Interviewer: The target is a diverged CheY-domain-containing protein from Clostridium, possibly just one domain of it: MSALVIGGDKLGKIKDELERRGFNKIEHISGRKSRDRKIRISNKAERADMVLVLTDFINHGVVTNLKNNVSNPNVIFSKKAWAFIEKALDGFTNTQIDSYF

The starting binder is an antibody Fv, numbered sequentially along each chain: VH: EVQLVESGGGLVQPGGSLRLSCAASGFTISPLYMNWVRQAPGKGLEWVGEILDKSKRYTTHYAESVKGRFTISRDDSKNSLYLQMNSLKTEDTAVYYCARLGNWVSGNHPELYNIAPWGQGTTVTVSS VL: DIVMTQTPLSLSVTPGQPASISCKSSQSLDLENTTIELNWVLQKPGQSPQRLIYEVSNRDSGVPDRFSGSGSGTDFTLKISRVEAEDVGVYYCMQEDYGPTFGQGTKLEIK

Computed backbone of the complex, before any changes:
């Protein structure tokens, strides 16, 4: 499974947690210089199994573009605090289990 | 053996319609993005469109030259991909391939990661 | 729309000699530390296309190690260290970062 994380300067323990959850391809975009790269971000977001968007430091135009122009149902917006991230990841895992049954 | 087989090509008049099929065997397409690519006589490869997997709600994207006229669909239970072509033009004359172009795969399918099959192609001729 | 430009369009090589094919994108394919979706495809005479290289530099299964891919930004290269007779055909670069787009192709022939 692949994951795209948008926002923050570093993945930190998000990388380890995604690996524990079975993601074997993990990509990260900081989102600071993303205004001129909206199309590239949308294409990456469309193709990932899951997109985790950390809303605390992300350009509002990027959020709007993802909501309007990306069809991937697994784009998840979360605050950077670990409790919110863990809940978002649990929600995705439950959705994947339901899709196999 | 991993295989894609296209069918449904033929001769059709401008403004006509045609439906192409692509049957996969030896692997499952269900976790994969699938593509149609065409090649006009004596020309290079041109991407026609893609269809994403079920986890992406089977979303489709098309080249501008075919948008609004062509529709890609799939039936994962039949391991098959389809191309409905409407309002055909003479510039649509080509060999049409179904293919997996990239390496994206849904879920945990390491056996599918490096498989990039192309079919043998089916010929569409749009002529008066 | 992104344009992929290949040079040369035709290449004639003596067997055993190296060959190099350039592919340039009209826009950078770099996006921070993300994977670049740049592929190389070969169509041998009378055959369907087959992928050789994915994600810039990874050889597909069964592709000889004389094929190597490299590049970043807008500039990508396919190299064949020693051309063999079975290498004849048309080579295409293809990117997926902006939605799939092929280069115009490079025909490789044996002198």
């Amino acid at each position: 499974m692949s994951a795209l994380v948008i926002g923050g300067d570093k993945l930190g323990k998000i990388k380890d947690e995604l690996e524990r959850r079975g993601f074997n391809k993990i990509e990260h975009i900081s989102g600071r210089k993303s205004r001129d790269r909206k199309i590239r971000i949308s294409n990456k977001a469309e193709r990932a199994d899951m997109v985790l968007v950390l809303t605390d430091f992300i350009n509002h135009g990027v959020v709007t573009n993802l909501k309007n122009n990306v069809s991937n149902p697994n784009v998840i917006f979360s605050k950077k605090a670990w409790a919110f991230i863990e809940k978002a990841l649990d929600g995705f895992t439950n959705t994947q289990i339901d899709s196999y049954f | 053996e991993v295989q894609l087989v296209e069918s449904g090509g033929g001769l059709v008049q401008p403004g006509g319609s045609l439906r192409l099929s692509c049957a996969a065997s030896g692997f499952t397409i269900s976790p994969l993005y699938m593509n149609w690519v065409r090649q006009a006589p004596g020309k290079g490869l041109e991407w026609v469109g893609e269809i994403l997997d079920k986890s992406k709600r089977y979303t489709t994207h098309y080249a501008e030259s075919v948008k609004g006229r062509f529709t890609i669909s799939r039936d994962d239970s039949k391991n098959s991909l389809y191309l409905q072509m409407n309002s055909l033009k003479t510039e649509d004359t080509a060999v049409y391939y179904c293919a997996r172009l990239g390496n994206w795969v849904s879920g945990n399918h390491p056996e599918l990661y490096n498989i990039a099959p192309w079919g043998q192609g089916t010929t569409v001729t749009v002529s008066s | 729309d992104i344009v992929m430009t290949q040079t040369p369009l035709s290449l004639s090589v003596t067997p055993g000699q190296p060959a190099s094919i350039s592919c340039k994108s009209s826009q950078s394919l770099d996006l921070e530390n993300t994977t670049i979706e740049l592929n190389w495809v070969l169509q041998k005479p009378g055959q369907s296309p087959q992928r050789l290289i994915y994600e810039v530099s990874n050889r597909d299964s069964g592709v000889p190690d004389r094929f190597s891919g490299s590049g970043s930004g807008t500039d990508f290269t396919l190299k064949i260290s020693r051309v063999e007779a079975e290498d004849v055909g048309v080579y295409y670069c293809m990117q997926e970062d902006y939605g799939p787009t092929f280069g115009q192709g490079t025909k490789l022939e044996i002198k």

Where do they meet?

Designer: The light chain covers target residues Lys25 and Glu27 to Ser30, along with a basic stretch carrying Arg37, Arg40 and Lys44. The heavy chain sits around target Glu46, Arg47 and Asp49. Every structure and binding outcome here is computed by a model, and none is measured.

Interviewer: What happens with light-chain T35L and Y98L?

Designer: Predicted affinity is about the same, so the starting design remains the current lead. Light-chain Leu35 keeps the backbone hydrogen bonds to target Glu27 and Lys44, but trades threonine's side-chain bond to Glu27 for contact with Lys25. Light-chain Leu98 adds target Ile39, while heavy-chain bonds to the target backbone disappear. Gains and losses may cancel.

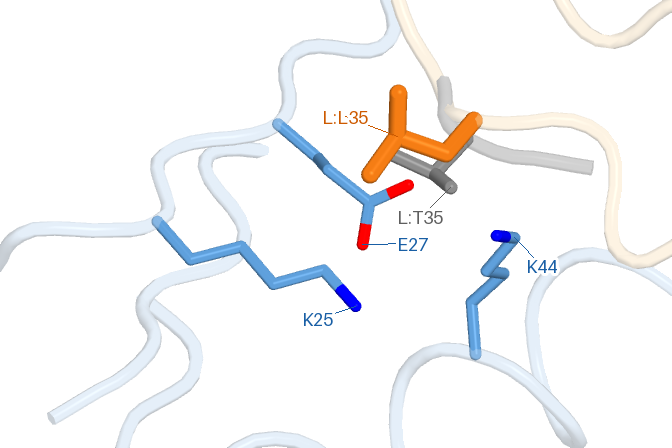
Light-chain T35L beside target Lys25, Glu27 and Lys44, with the old side chain gray, the new one orange and target residues blue. In every panel, a dashed line is a polar contact in that particular model; the text counts only contacts that most of the models share.

Interviewer: And heavy-chain L52V with light-chain E37P?

Designer: Predicted affinity is lower. The shorter valine no longer reaches target Glu46, and proline cannot replace glutamate's salt bridge to target Lys25. Either loss could be responsible.

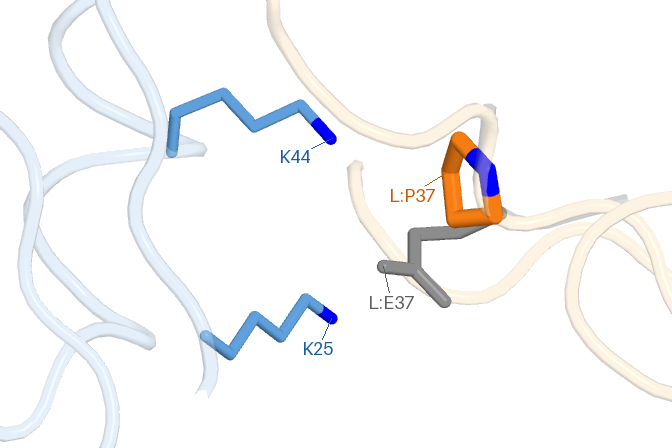
Light-chain E37P with target Lys25 and Lys44.

Interviewer: What about heavy-chain Y33Q with light-chain Y98M?

Designer: This variant has higher predicted affinity and becomes the current lead. Light-chain Met98 rests against target Ile39 as well as Arg40, and light-chain Glu96 gains a backbone bond to target Asn43. Yet heavy-chain Gln33 gives up tyrosine's contacts with target Glu46 and Arg47, and a salt bridge to target Arg40 goes, so the contacts explain the gain poorly.

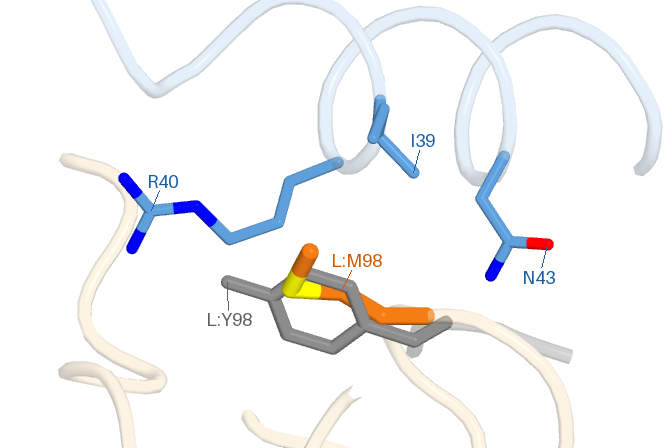
Light-chain Y98M with target Ile39, Arg40 and Asn43.

Interviewer: How do heavy-chain E50Q, K56E and S106K fare with light-chain T35K?

Designer: Predicted affinity is far lower. Neutral heavy-chain Gln50 loses the salt bridge to target Arg47, and heavy-chain Glu56 puts a negative charge beside target Glu46. Both are plausible costs, though neither is isolated here.

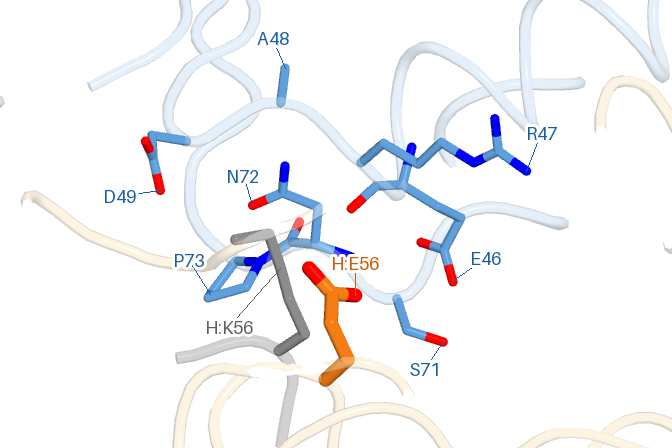
Heavy-chain K56E with target Glu46, Arg47, Ala48 and Asn72.

Interviewer: What does light-chain L31Y do alone?

Designer: It leaves predicted affinity far lower. Leucine nestles among target Ile29, Arg37, Arg40 and Ile41, whereas tyrosine here misses Ile41. Losing that hydrophobic contact may be the cost.

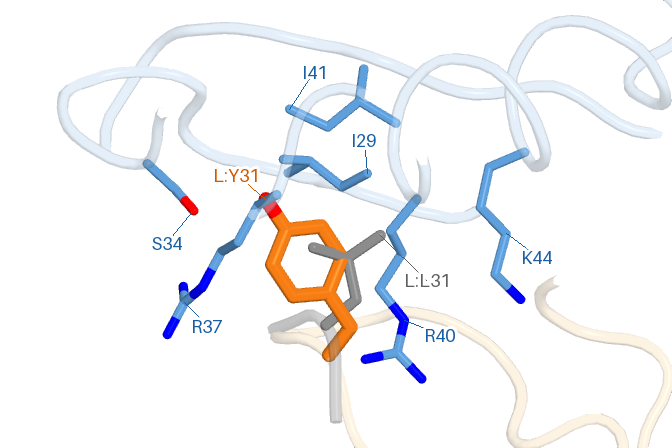
Light-chain L31Y with target Ile29, Arg37, Arg40 and Ile41.

Interviewer: And heavy-chain V105S with G107K?

Designer: Predicted affinity is essentially unchanged, and the current lead stays. Heavy-chain Lys107 loses glycine's backbone bonds to target Met1 and Asp49. Heavy-chain Ser105, replacing a valine that only grazes the target, bonds to target Met1 and Asn24, which may compensate.

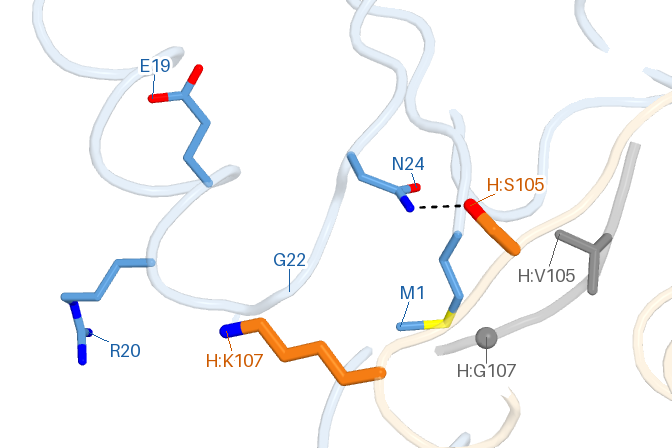
Heavy-chain V105S and G107K near target Met1 and Asn24, with the old binder laid onto the new pose.

Interviewer: What about light-chain L31I?

Designer: Predicted affinity is far lower. Isoleucine keeps target Ile29 and Arg40 and reaches Lys44, but loses Arg37 and Ile41. It is as large as leucine and branches closer to the backbone, so shape seems to matter beyond hydrophobicity.

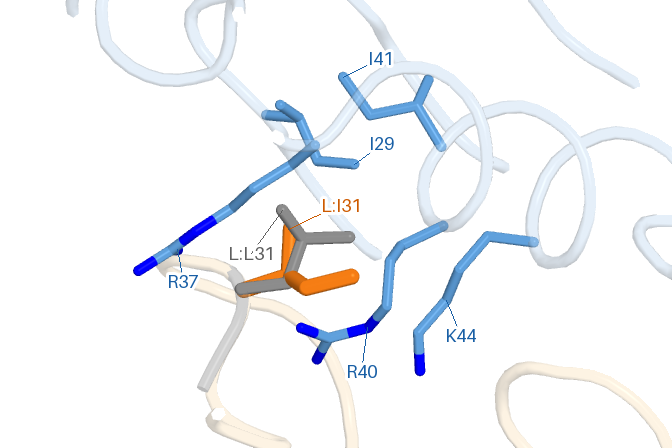
Light-chain L31I with target Ile29, Arg37, Arg40, Ile41 and Lys44.

Interviewer: Suppose heavy-chain W104E comes with light-chain L29Q, N33L and T34E?

Designer: Predicted affinity is far lower, and no reliable bound arrangement emerges. In the current lead, heavy-chain Trp104 lies against target Arg47, light-chain Asn33 pairs with the backbone of target His28, and light-chain Thr34 touches target Glu27 and Ile29. Any of these could be disrupted, but the new contacts are unknown.

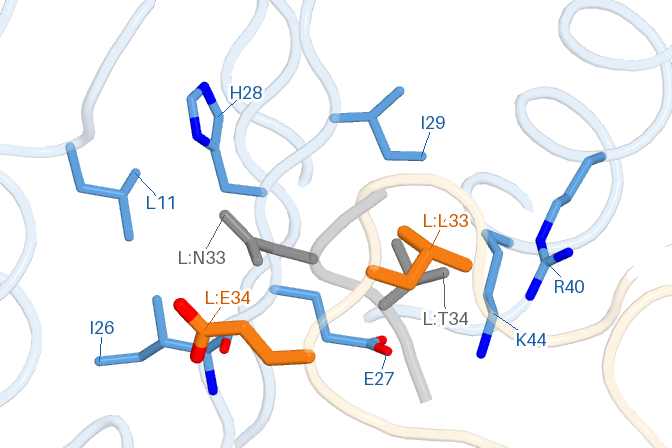
Light-chain T34E and N33L with target Glu27, His28 and Ile29.

Interviewer: What does heavy-chain Q33F do?

Designer: Predicted affinity is higher, making this the current lead, with light-chain Met98 retained. Glutamine has no stable contact, while phenylalanine lies against target Arg47, as the original tyrosine does. An aromatic face suits arginine's flat, charged group, which probably explains the gain.

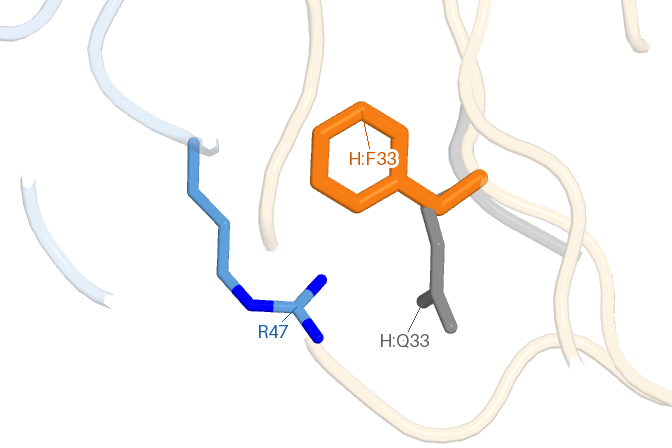
Heavy-chain Q33F with target Arg47.

Interviewer: And heavy-chain K56Q with T59R?

Designer: The pair gives far lower predicted affinity, with no dependable picture of the complex. The lysine being replaced touches target Glu46, Arg47 and Asn72, while the threonine only brushes the target. Removing the lysine or fitting in a bulky arginine could each hurt.

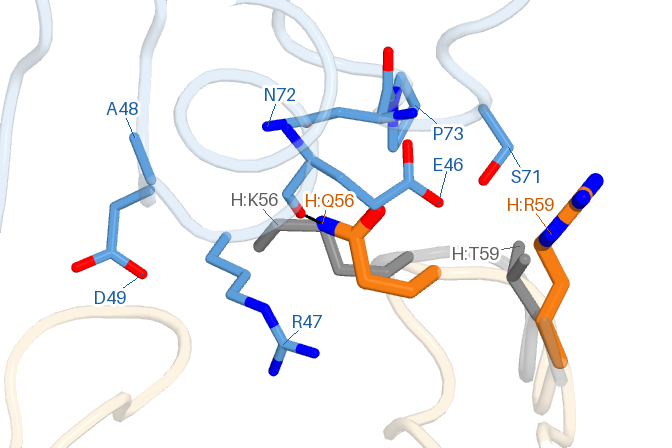
Heavy-chain K56Q and T59R with target Glu46, Arg47, Ser71 and Asn72.

Interviewer: How does light-chain T34E fare by itself?

Designer: Predicted affinity is far lower. Glutamate loses threonine's contact with target Ile29 and sits against Glu27 and Lys44. Neighboring light-chain salt bridges to target Arg37 and Lys44 also vanish. A longer, acidic side chain beside target Glu27 may unsettle the loop.

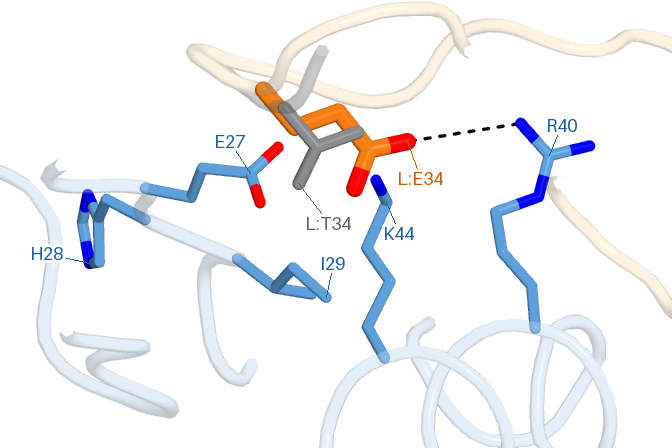
Light-chain T34E with target Glu27, Ile29 and Lys44.

Interviewer: What about heavy-chain Y113R with light-chain L31E, E96L and D97E?

Designer: That variant is far lower in predicted affinity. Light-chain Glu31 forms a salt bridge with target Arg37 but leaves Arg40 and Ile41. Light-chain Leu96 loses the backbone bond to target Asn43, and light-chain Glu32 lets go of target Ile29 and Ser30. The new charge pair apparently cannot offset the combined losses.

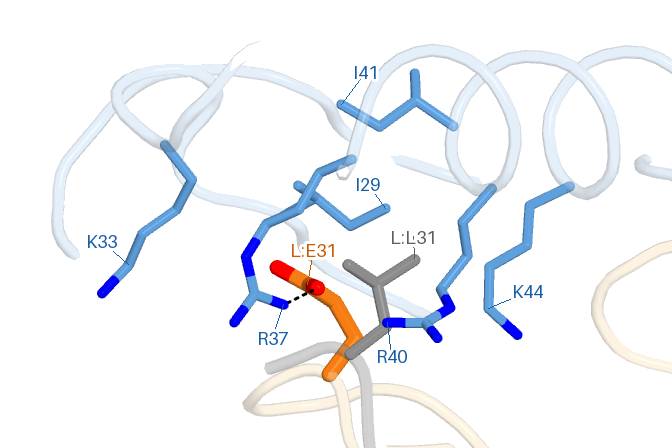
Light-chain L31E with target Ile29, Arg37, Arg40 and Ile41.

Interviewer: And heavy-chain L52F, K56R and R57L with light-chain D30A?

Designer: Predicted affinity holds about level, so these are not carried forward. Heavy-chain Arg56 gains a salt bridge to target Glu46, and light-chain Ala30 keeps the backbone bond to target Arg40. Contacts with target Pro73 and His28 and a salt bridge to Lys25 are lost, perhaps balancing the gain.

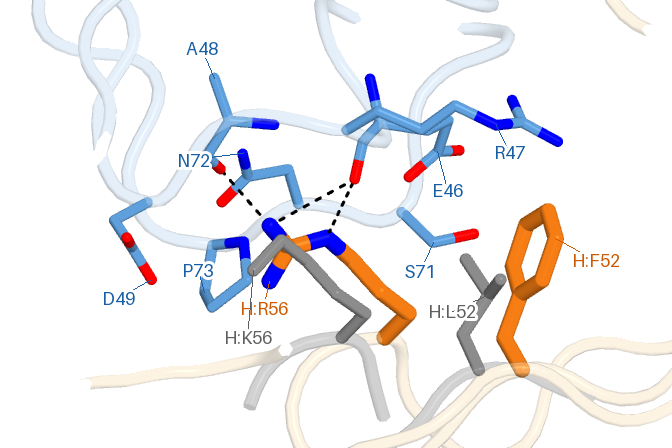
Heavy-chain K56R and L52F with target Glu46, Ala48, Ser71 and Asn72.

Interviewer: What happens with heavy-chain Y113R and light-chain L31Y, T35M and M98Y?

Designer: Predicted affinity is higher, and the whole set enters the current lead. This time light-chain Tyr31 keeps all of leucine's partners, including target Ile41. Light-chain Met35 lies along target Lys25 and Glu27 while keeping its backbone bonds. The restored light-chain Tyr98 adds a hydrogen bond and packing with target Arg37, and heavy-chain Arg113 makes no lasting contact. No single change can take the credit, but tyrosine at light-chain 31 appears to depend on its surroundings.

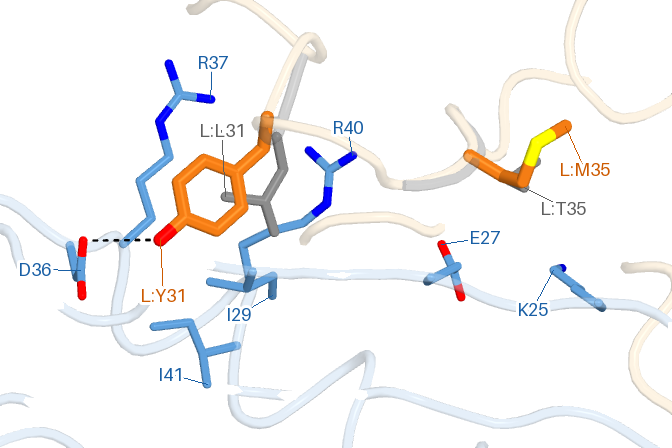
Light-chain L31Y and T35M with target Lys25, Glu27, Ile29, Arg37, Arg40 and Ile41.

Interviewer: What does light-chain D30G do?

Designer: It makes predicted affinity far lower. Aspartate's backbone bonds to target Arg37, while glycine only skims Arg40, and neighboring hydrogen bonds rearrange. Since alanine keeps a backbone bond here in an earlier variant, glycine's flexibility may matter more than the lost charge.

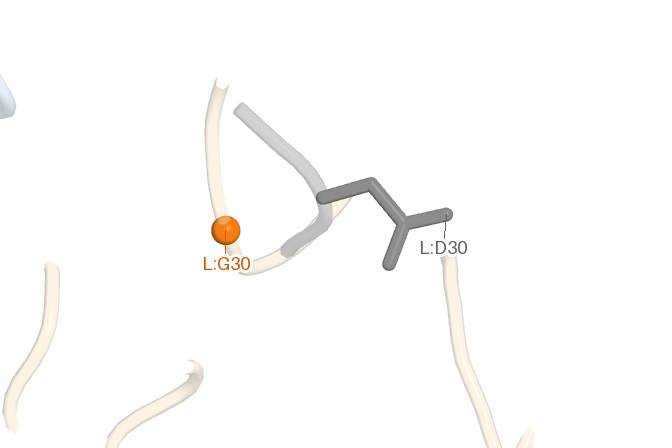
Light-chain D30G, with no target residue close enough to be drawn.

Interviewer: And heavy-chain G107E with light-chain E32D?

Designer: Predicted affinity is far lower. Heavy-chain Glu107 touches target Met1 but loses glycine's backbone bond to Asp49. The shorter light-chain Asp32 still bonds to the backbone of target Ser30 but misses its side chain, and nearby backbone bonds to target Arg37 go. Either change could be at fault.

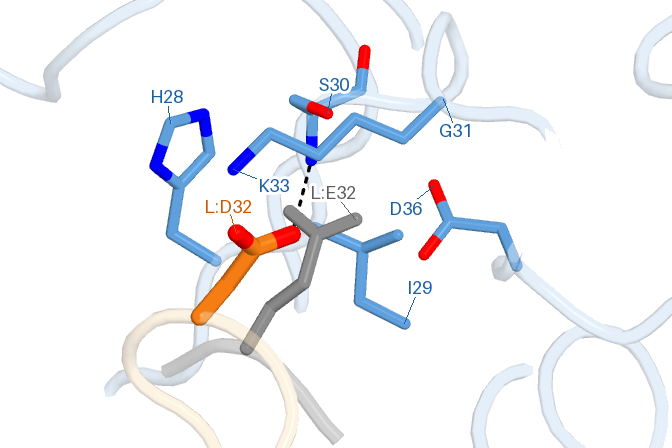
Light-chain E32D with target Ile29, Ser30 and Asp36.

Interviewer: Which design comes out best overall?

Designer: The one carrying heavy-chain Y33F and Y113R with light-chain L31Y and T35M, where light-chain 98 is back to tyrosine. Its predicted affinity is far higher than the start's, and its interface is modelled with confidence. Its sequence is: VH: EVQLVESGGGLVQPGGSLRLSCAASGFTISPLFMNWVRQAPGKGLEWVGEILDKSKRYTTHYAESVKGRFTISRDDSKNSLYLQMNSLKTEDTAVYYCARLGNWVSGNHPELRNIAPWGQGTTVTVSS VL: DIVMTQTPLSLSVTPGQPASISCKSSQSLDYENTMIELNWVLQKPGQSPQRLIYEVSNRDSGVPDRFSGSGSGTDFTLKISRVEAEDVGVYYCMQEDYGPTFGQGTKLEIK

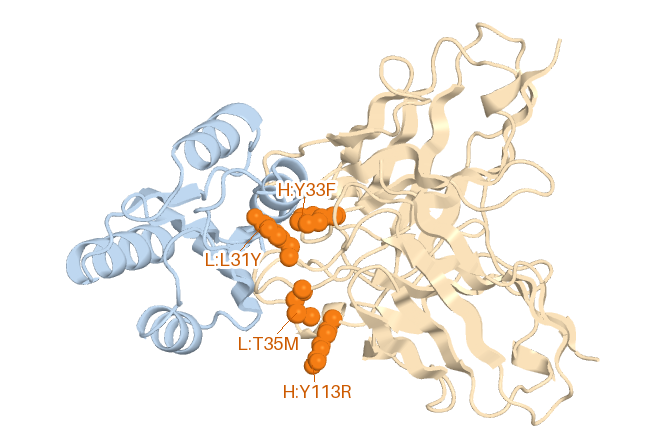
The whole final complex, with the target pale blue, the binder pale orange and side chains that differ from the start as orange spheres.

Interviewer: So what does this target want from a binder?

Designer: The predictions favor a first light-chain loop that fits closely and bonds through its backbone. Light-chain 31 seems to need a leucine or tyrosine that reaches target Ile41, and tyrosine does so only in the variant that also carries light-chain Met35 and Tyr98. Around it, the favored light chain keeps Glu32, Asn33 and a small Thr34, while its acidic Glu37, Glu55 and Asp97 meet the target's basic Lys25, Arg40 and Lys44.

On the heavy chain, they favor Phe33, Glu50 and Trp104 around target Arg47, a hydrophobic residue at 52 long enough to reach target Glu46, and a positive side chain at 56. Of these, only Phe33 is supported by a single change.

They disfavor glycine at light-chain 30, isoleucine at 31 and glutamate at 34. Combined changes also suggest avoiding acids at light-chain 31 and heavy-chain 56, and proline at light-chain 37.